Side-chain swaps in a minibinder against a PTS EIIB domain

The target is a PTS EIIB type-1 domain-containing protein from Actinomycetes, and the sequence used here may be just one domain of it.

Target sequence: MAIEQTLIDALGGHLNIVEVEPCTMRIRVQVKTQRAVDEAALRVDGVLAVVRSGDVVQIVCGANSDDIATAMIASIQSVAHDTPVEALSQRAHA

The binder is a helical miniprotein of 78 residues.

Starting binder sequence: PSPMERALRHFLGEMDRDVRSIRDPAMRRKIHRFYRALARALRREMRRLAPMGPAGLRELLRYLRFYAGIIAQLAAAD

The two are predicted to dock like this:
Amino acid sequence: MAIEQTLIDALGGHLNIVEVEPCTMRIRVQVKTQRAVDEAALRVDGVLAVVRSGDVVQIVCGANSDDIATAMIASIQSVAHDTPVEALSQRAHA
Amino acid sequence: PSPMERALRHFLGEMDRDVRSIRDPAMRRKIHRFYRALARALRREMRRLAPMGPAGLRELLRYLRFYAGIIAQLAAAD
């Protein structure tokens, strides 16, 4: 299984992932719930550390982080391309 | 040297000592490889951040604190 799919599954699948962002030497992932995250499954070869805080999981995987994050984003988009269901924020009130 | 250059040099020296102190050969090799890649990435970031003045220094220091914590924990767990 490709590393990007392994990480997606470990994060609770595409339904638990809100956003994926590459950050220097790491991948920052916002999740819906930390309870769906399997941290042991994230610790595959190529992952040095996992840092979790609030609704964010940061996966420290070094120089390949940008490529892995891009592959994760592409995989998520291809499986569940939904128009985001936003809480309707008020447009400027007339 | 600029404050950013001094901060990066100090960080790299401390991390090199931490990495060299790791006794488990497999862990030392893994962390050493990561540390060398991180050093290259941080030198690139310092060059990008330098024109930003104080905001650039603050961002660099945030990166250094984050990675110093990770490397220190991995070295201590040896």

The site on the target combines strand residues Cys23, Arg26, Leu48, Ala49, Val51, Gln58 and Val60 with loop residues Thr24, Met25 and Gly62. The binder faces it with its second and third helices. All structures and binding outcomes here come from computation, and none from experiment. Each variant is made from the best design so far, called the reference, and compared with it.

1. What happens when L38V and A41S are made together in helix 2 of the starting binder? Result: Predicted affinity falls, and neither swap is kept. In the reference, binder Leu38 and Ala41 both rest against target Met25. Valine shortens one side chain and serine makes the other polar, so either could give the methionine a poorer hydrophobic seat. The variant cannot be placed reliably on the target, which leaves its new contacts unknown.

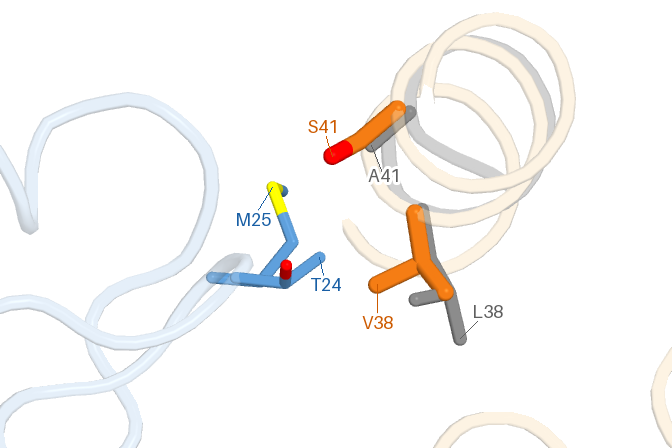
Close-up of A41S and L38V, with old side chains in gray, new ones in orange and target Thr24 and Met25 in blue. These views use one predicted model apiece and draw its polar contacts as dashes; the text goes by what most predictions agree on, which may be fewer bonds.

2. How does the binder respond to A41F with Y67F? Result: The pair lowers predicted affinity and is dropped. Binder Ala41 and Tyr67 both touch target Met25 in the reference, and Tyr67 also hydrogen-bonds to target Arg26 and the backbone of Thr24. Phenylalanine adds considerable bulk at position 41 and removes the hydroxyl at 67. Crowding and lost hydrogen bonds are both plausible causes, but there is no trustworthy model of this complex.

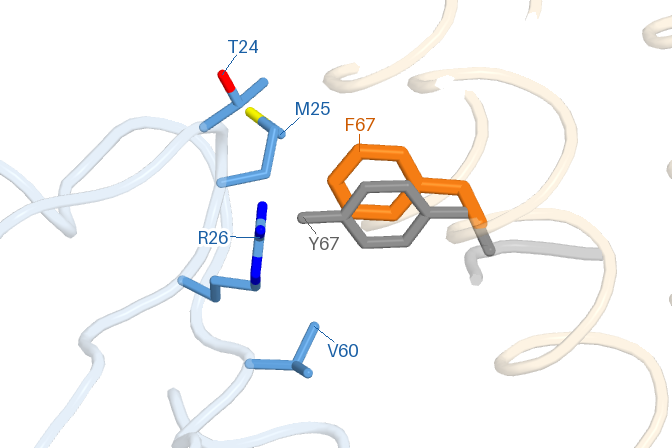
The Y67F swap with target Thr24, Met25, Arg26 and Val60.

3. What does Y63D do in helix 3? Result: Predicted affinity rises sharply, and this variant becomes the reference. Binder Tyr63 only grazes target Thr24 and Arg26, whereas Asp63 hydrogen-bonds to the threonine and forms a salt bridge with the arginine. A short, negatively charged side chain appears to suit this polar spot much better than the large ring. Nearby, binder Tyr67 now lies against Arg26 without hydrogen-bonding to it and leaves target Met25, while binder Phe34 loses touch with target Gly62.

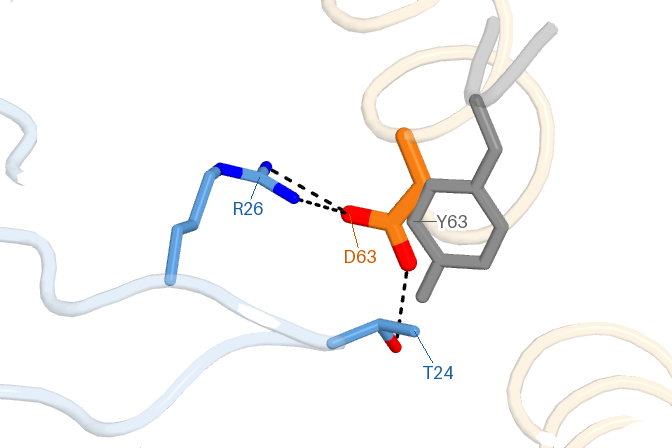
The Y63D swap beside target Thr24 and Arg26.

4. What is the effect of F34V in helix 2? Result: There is a large fall in predicted affinity, so Phe34 stays. The binder's ring spans target Met25, Leu48 and Val60, and of these valine reaches only Leu48. Both side chains are nonpolar, which suggests that this position also needs enough size to cover the hydrophobic patch.

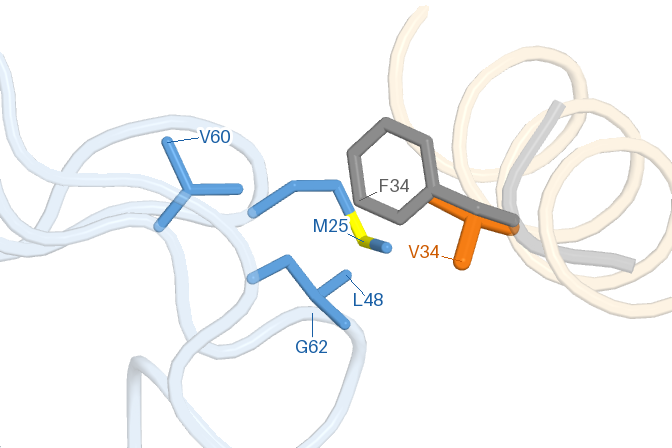
The F34V swap with target Met25, Leu48, Val60 and Gly62.

5. What comes of introducing glutamines through L42Q and Y67Q? Result: Predicted affinity is about level, and the reference stands. Binder Gln42 touches target Thr24 as leucine does. Binder Gln67 keeps the tyrosine's hydrogen bond to the Thr24 backbone, but gives up the one to the target's Met25 backbone and the contact with Arg26. Meanwhile binder Phe34 gains target Gly62, and binder Ile70 gains target Ala49 and Val60, which may offset those losses.

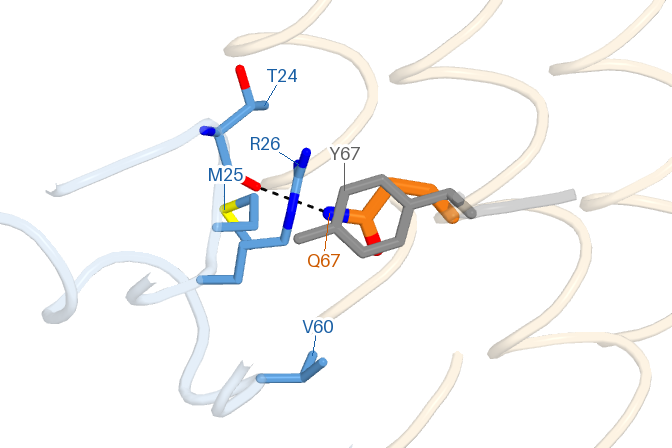
The Y67Q swap with target Thr24, Met25, Arg26 and Val60.

6. How does A41I fare on its own? Result: Predicted affinity falls steeply, and alanine is retained. Binder Ala41 sits against target Met25. Isoleucine keeps that contact and also reaches target Ala63, while binder Ile70 picks up target Ala49. The added contacts do not explain the loss. One possibility is that a bulky, branched side chain keeps helix 2 from settling comfortably against the target.

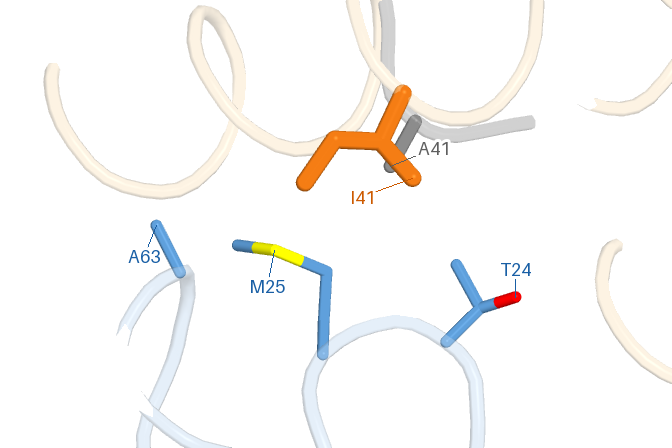
The A41I swap near target Thr24, Met25 and Ala63.

7. What follows from combining F11Y with E45K? Result: Predicted affinity rises, and both swaps enter the reference. Binder position 11, in helix 1, has no lasting contact with the target as either residue. In helix 2, Glu45 only brushes target Thr24, while Lys45 hydrogen-bonds to it. Binder Phe34 also gains target Gly62, and binder Tyr67 gains target Val60. The lysine is the likelier contributor given its location, but neither swap is tested alone.

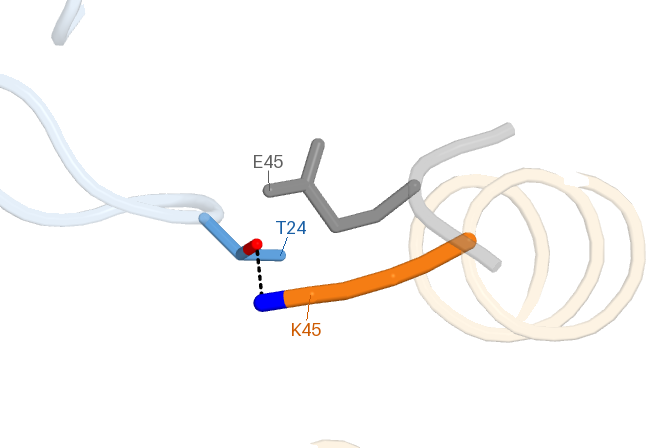
The E45K swap beside target Thr24.

8. Where do A37G and F66Y take the design? Result: Predicted affinity ends up far below that of the reference, and both are discarded. Binder Ala37 leans on target Met25, which glycine scarcely reaches. In helix 3, binder Phe66 contacts target Arg26, Val51, Gln58 and Val60, but tyrosine loses the valines, and binder Tyr67 also parts from Val60. Glycine may loosen the helix, and the added hydroxyl may fit poorly near nonpolar side chains. This pair cannot separate the effects.

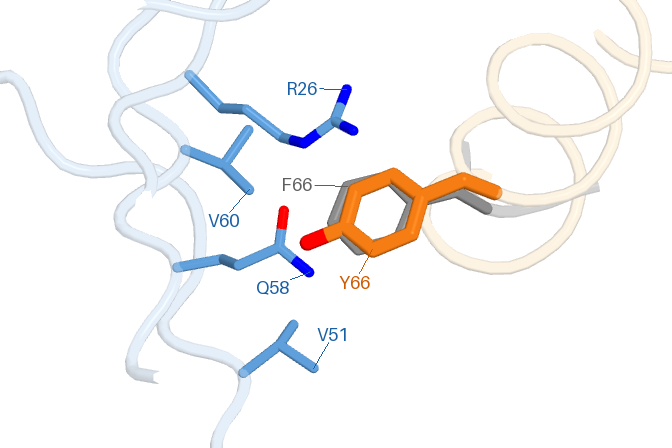
The F66Y swap with target Arg26, Val51, Gln58 and Val60.

9. What if the charges on helix 3 are rearranged by R62E and D63H? Result: Little changes in predicted affinity, and the pair is not adopted. Neither arginine nor glutamate at binder position 62 holds a steady contact. Binder His63 hydrogen-bonds to target Arg26, replacing the aspartate's salt bridge and its bond to target Thr24. Binder Tyr67 trades target Val60 for Met25. The salt bridge thus seems replaceable in this setting, perhaps because Glu62 keeps the neighbourhood attractive to the target's arginine.

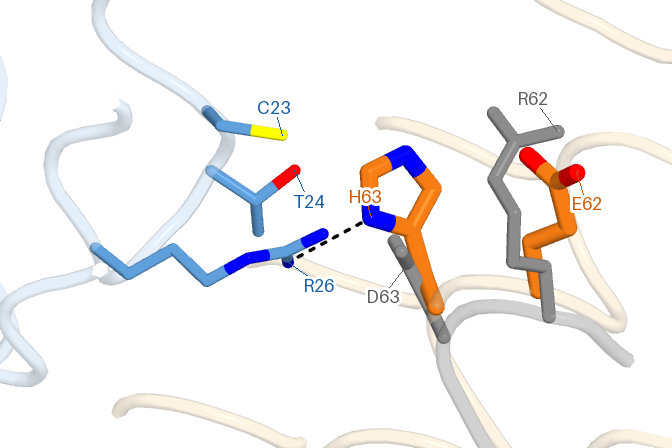
The D63H and R62E swaps with target Cys23, Thr24 and Arg26.

10. How do L38M and L74F compare with the reference? Result: Predicted affinity holds roughly steady, so both leucines remain. Binder Met38 meets target Met25 and binder Phe74 meets target Leu48, just as the leucines do. Elsewhere, binder Tyr67 shifts from target Val60 to Met25, and binder Arg62 comes near the similarly charged target Arg26. Both swapped positions appear to accept some variety among hydrophobic side chains.

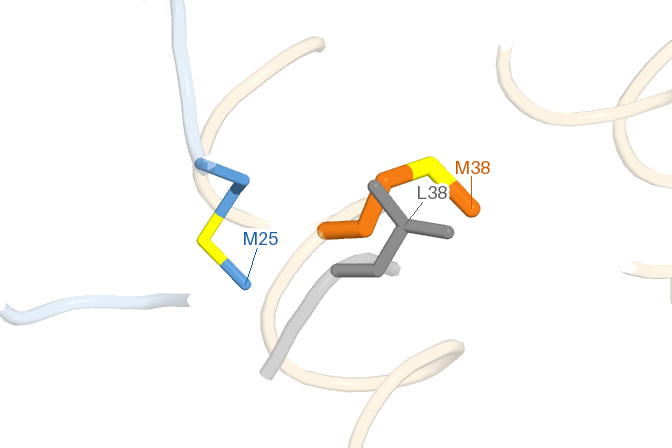
The L38M swap beside target Met25.

11. What happens when L38I accompanies F66Y? Result: Predicted affinity falls a long way, and neither is carried forward. Binder Ile38 preserves the contact with target Met25. Binder Tyr66 keeps target Arg26, Gln58 and Val60 but loses Val51. In addition, binder Ile31 leaves target Leu48, and binder Tyr67 exchanges its packing against target Arg26 and Val60 for Met25. Suspicion falls on F66Y, which variant 8 shares, although the differently branched isoleucine may contribute.

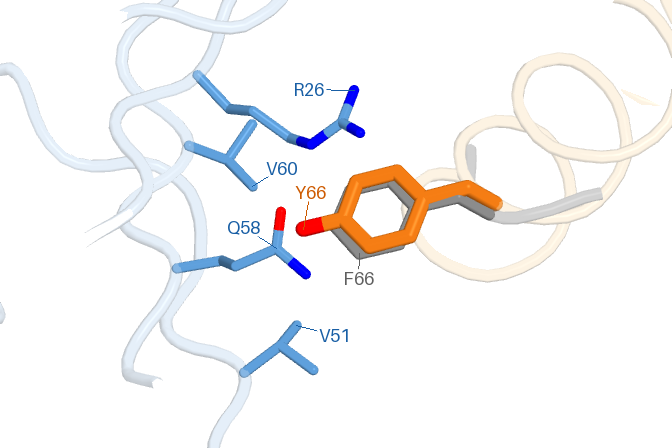
The F66Y swap shown among target Arg26, Val51, Gln58 and Val60.

12. What does the pairing of F34Y and L74F yield? Result: A fall in predicted affinity leaves the reference in place. Binder Tyr34 retains the ring's contacts with target Met25, Leu48, Val60 and Gly62 and adds a hydrogen bond to the Met25 backbone. Binder Phe74 still touches Leu48. Binder Tyr67 moves its backbone hydrogen bonding from target Thr24 to Cys23 and Met25, and its packing from Val60 to Met25. The contacts give no clear cause, though burying a hydroxyl may cost more than its new bond returns.

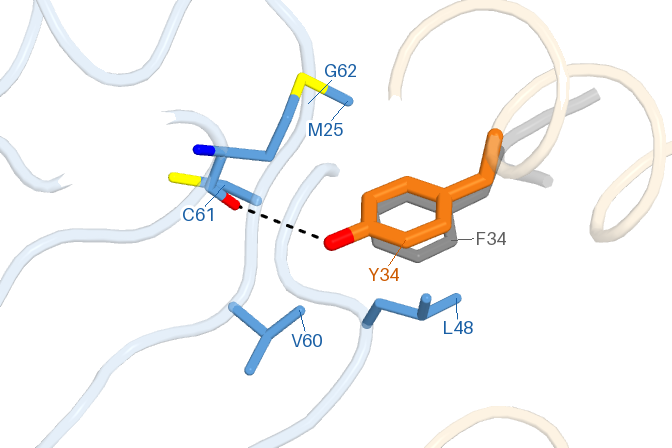
The F34Y swap with target Met25, Leu48, Val60, Cys61 and Gly62.

13. How does the design behave with I70V and L74I in helix 3? Result: Predicted affinity rises, making this the new reference. Binder Ile70 rests on target Ala49, whereas the smaller valine only skims Ala49 and Val51. Binder Ile74 maintains the leucine's contact with target Leu48, and binder Tyr67 gains a hydrogen bond to the target's Met25 backbone. The reshaped side chains may let the helix sit better, but neither swap can be credited individually.

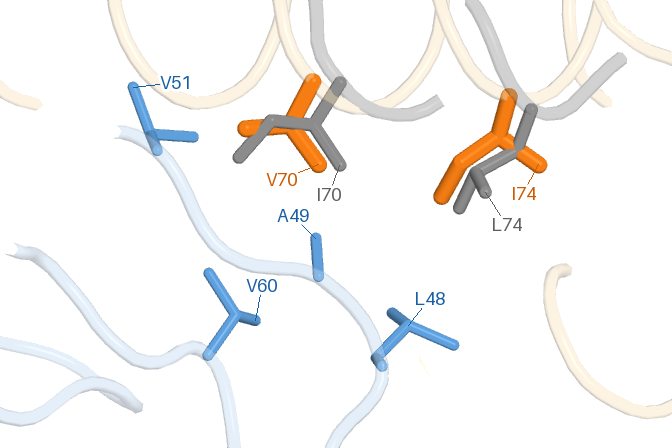
The I70V and L74I swaps with target Leu48, Ala49, Val51 and Val60.

14. What is the outcome of K30I together with F66Q? Result: Predicted affinity falls heavily, and the pair is set aside. In the reference, binder Lys30 in helix 2 hardly meets target Leu48, while binder Phe66 nestles among target Arg26, Val51, Gln58 and Val60. No dependable bound arrangement emerges for the variant. Replacing the ring with a flexible polar amide is the more probable cause, although K30I cannot be excluded.

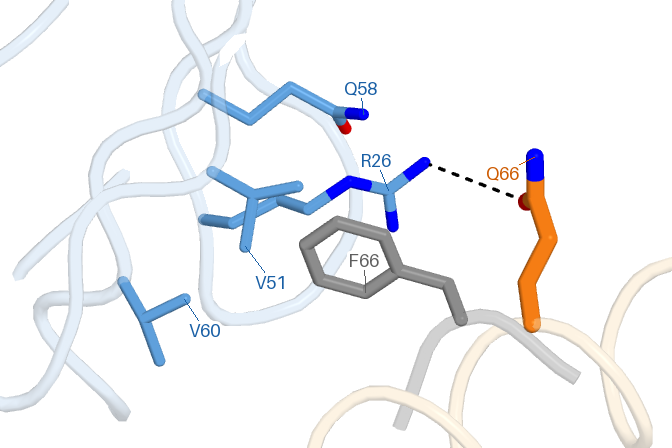
The F66Q swap with target Arg26, Val51, Gln58 and Val60.

15. What does exchanging one positive side chain for another, K45R, do? Result: Predicted affinity is essentially unchanged, and lysine stays. Binder Lys45 hydrogen-bonds to target Thr24, while arginine makes only glancing contact. That bond therefore seems to matter little. If position 45 contributes to the gain in variant 7, the reason may be the positive charge or the removal of glutamate.

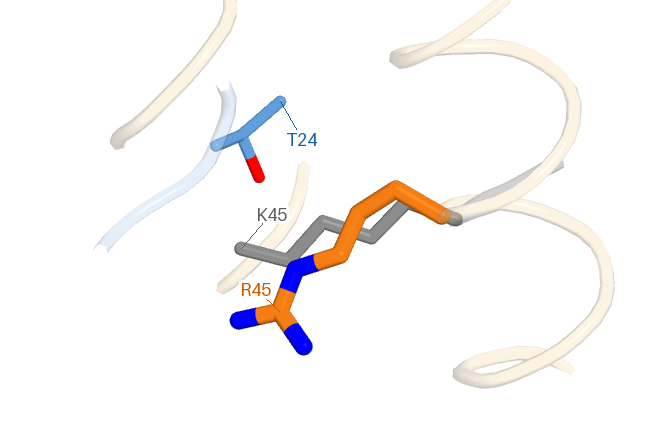
The K45R swap beside target Thr24.

16. How does F66Y fare as the only swap? Result: Predicted affinity falls sharply, and Phe66 is retained. Binder Tyr66 still touches target Arg26 and Gln58 but loses Val51 and Val60, while binder Tyr67 gains target Met25. An added hydroxyl alone is enough for a large loss, probably because it keeps the ring from seating on this nonpolar surface. The Val51 contact disappears in every variant carrying Tyr66.

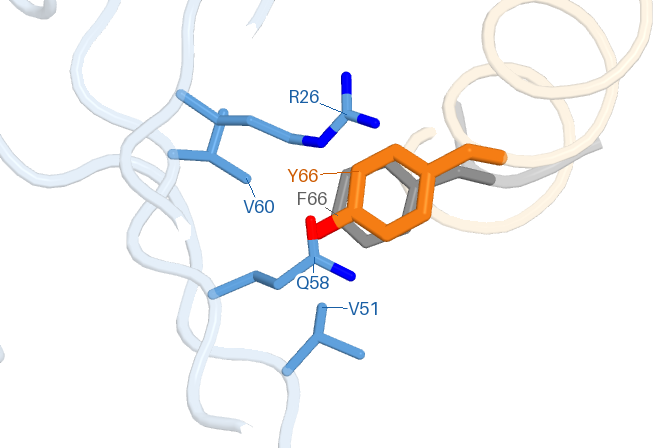
The F66Y swap alongside target Arg26, Val51, Gln58 and Val60.

The best design overall is variant 13, which carries F11Y, E45K, Y63D, I70V and L74I. Its predicted affinity is far above that of the starting binder, and its interface is modelled with confidence.

Final binder sequence: PSPMERALRHYLGEMDRDVRSIRDPAMRRKIHRFYRALARALRRKMRRLAPMGPAGLRELLRDLRFYAGVIAQIAAAD

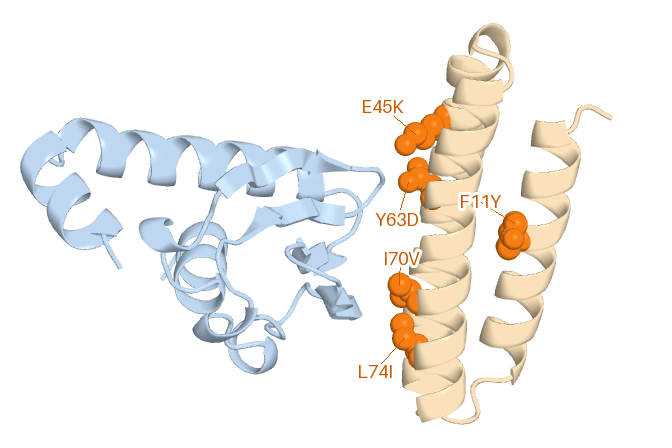
The whole final complex, with the target in pale blue, the binder in pale orange and side chains that differ from the start as orange spheres.

What does this target want from a binder? The predictions favor a hydrophobic centre built on binder Phe34, over target Met25, Leu48, Val60 and Gly62, and binder Phe66, among target Arg26, Val51, Gln58 and Val60. Around it, a small Ala41 and a nonpolar Leu38 on the binder flank target Met25, while binder Ile31 and Ile74 cover target Leu48. Valine at binder position 70 is favored in combination with Ile74.

At the polar edge, the clearest predicted gain comes from aspartate in place of tyrosine at binder position 63, facing target Thr24 and Arg26, though histidine does about as well when paired with Glu62. Binder Tyr67 supplies hydrogen bonds to the backbone of the target's Thr24 and Met25, and either lysine or arginine serves at binder position 45.

The predictions argue most directly against shrinking binder Phe34 to valine, enlarging Ala41 to isoleucine and adding a hydroxyl to Phe66. Paired swaps also cast doubt on tyrosine at 34, serine or phenylalanine at 41 and glutamine at 66. An extra contact or hydrogen bond does not by itself mean higher predicted affinity.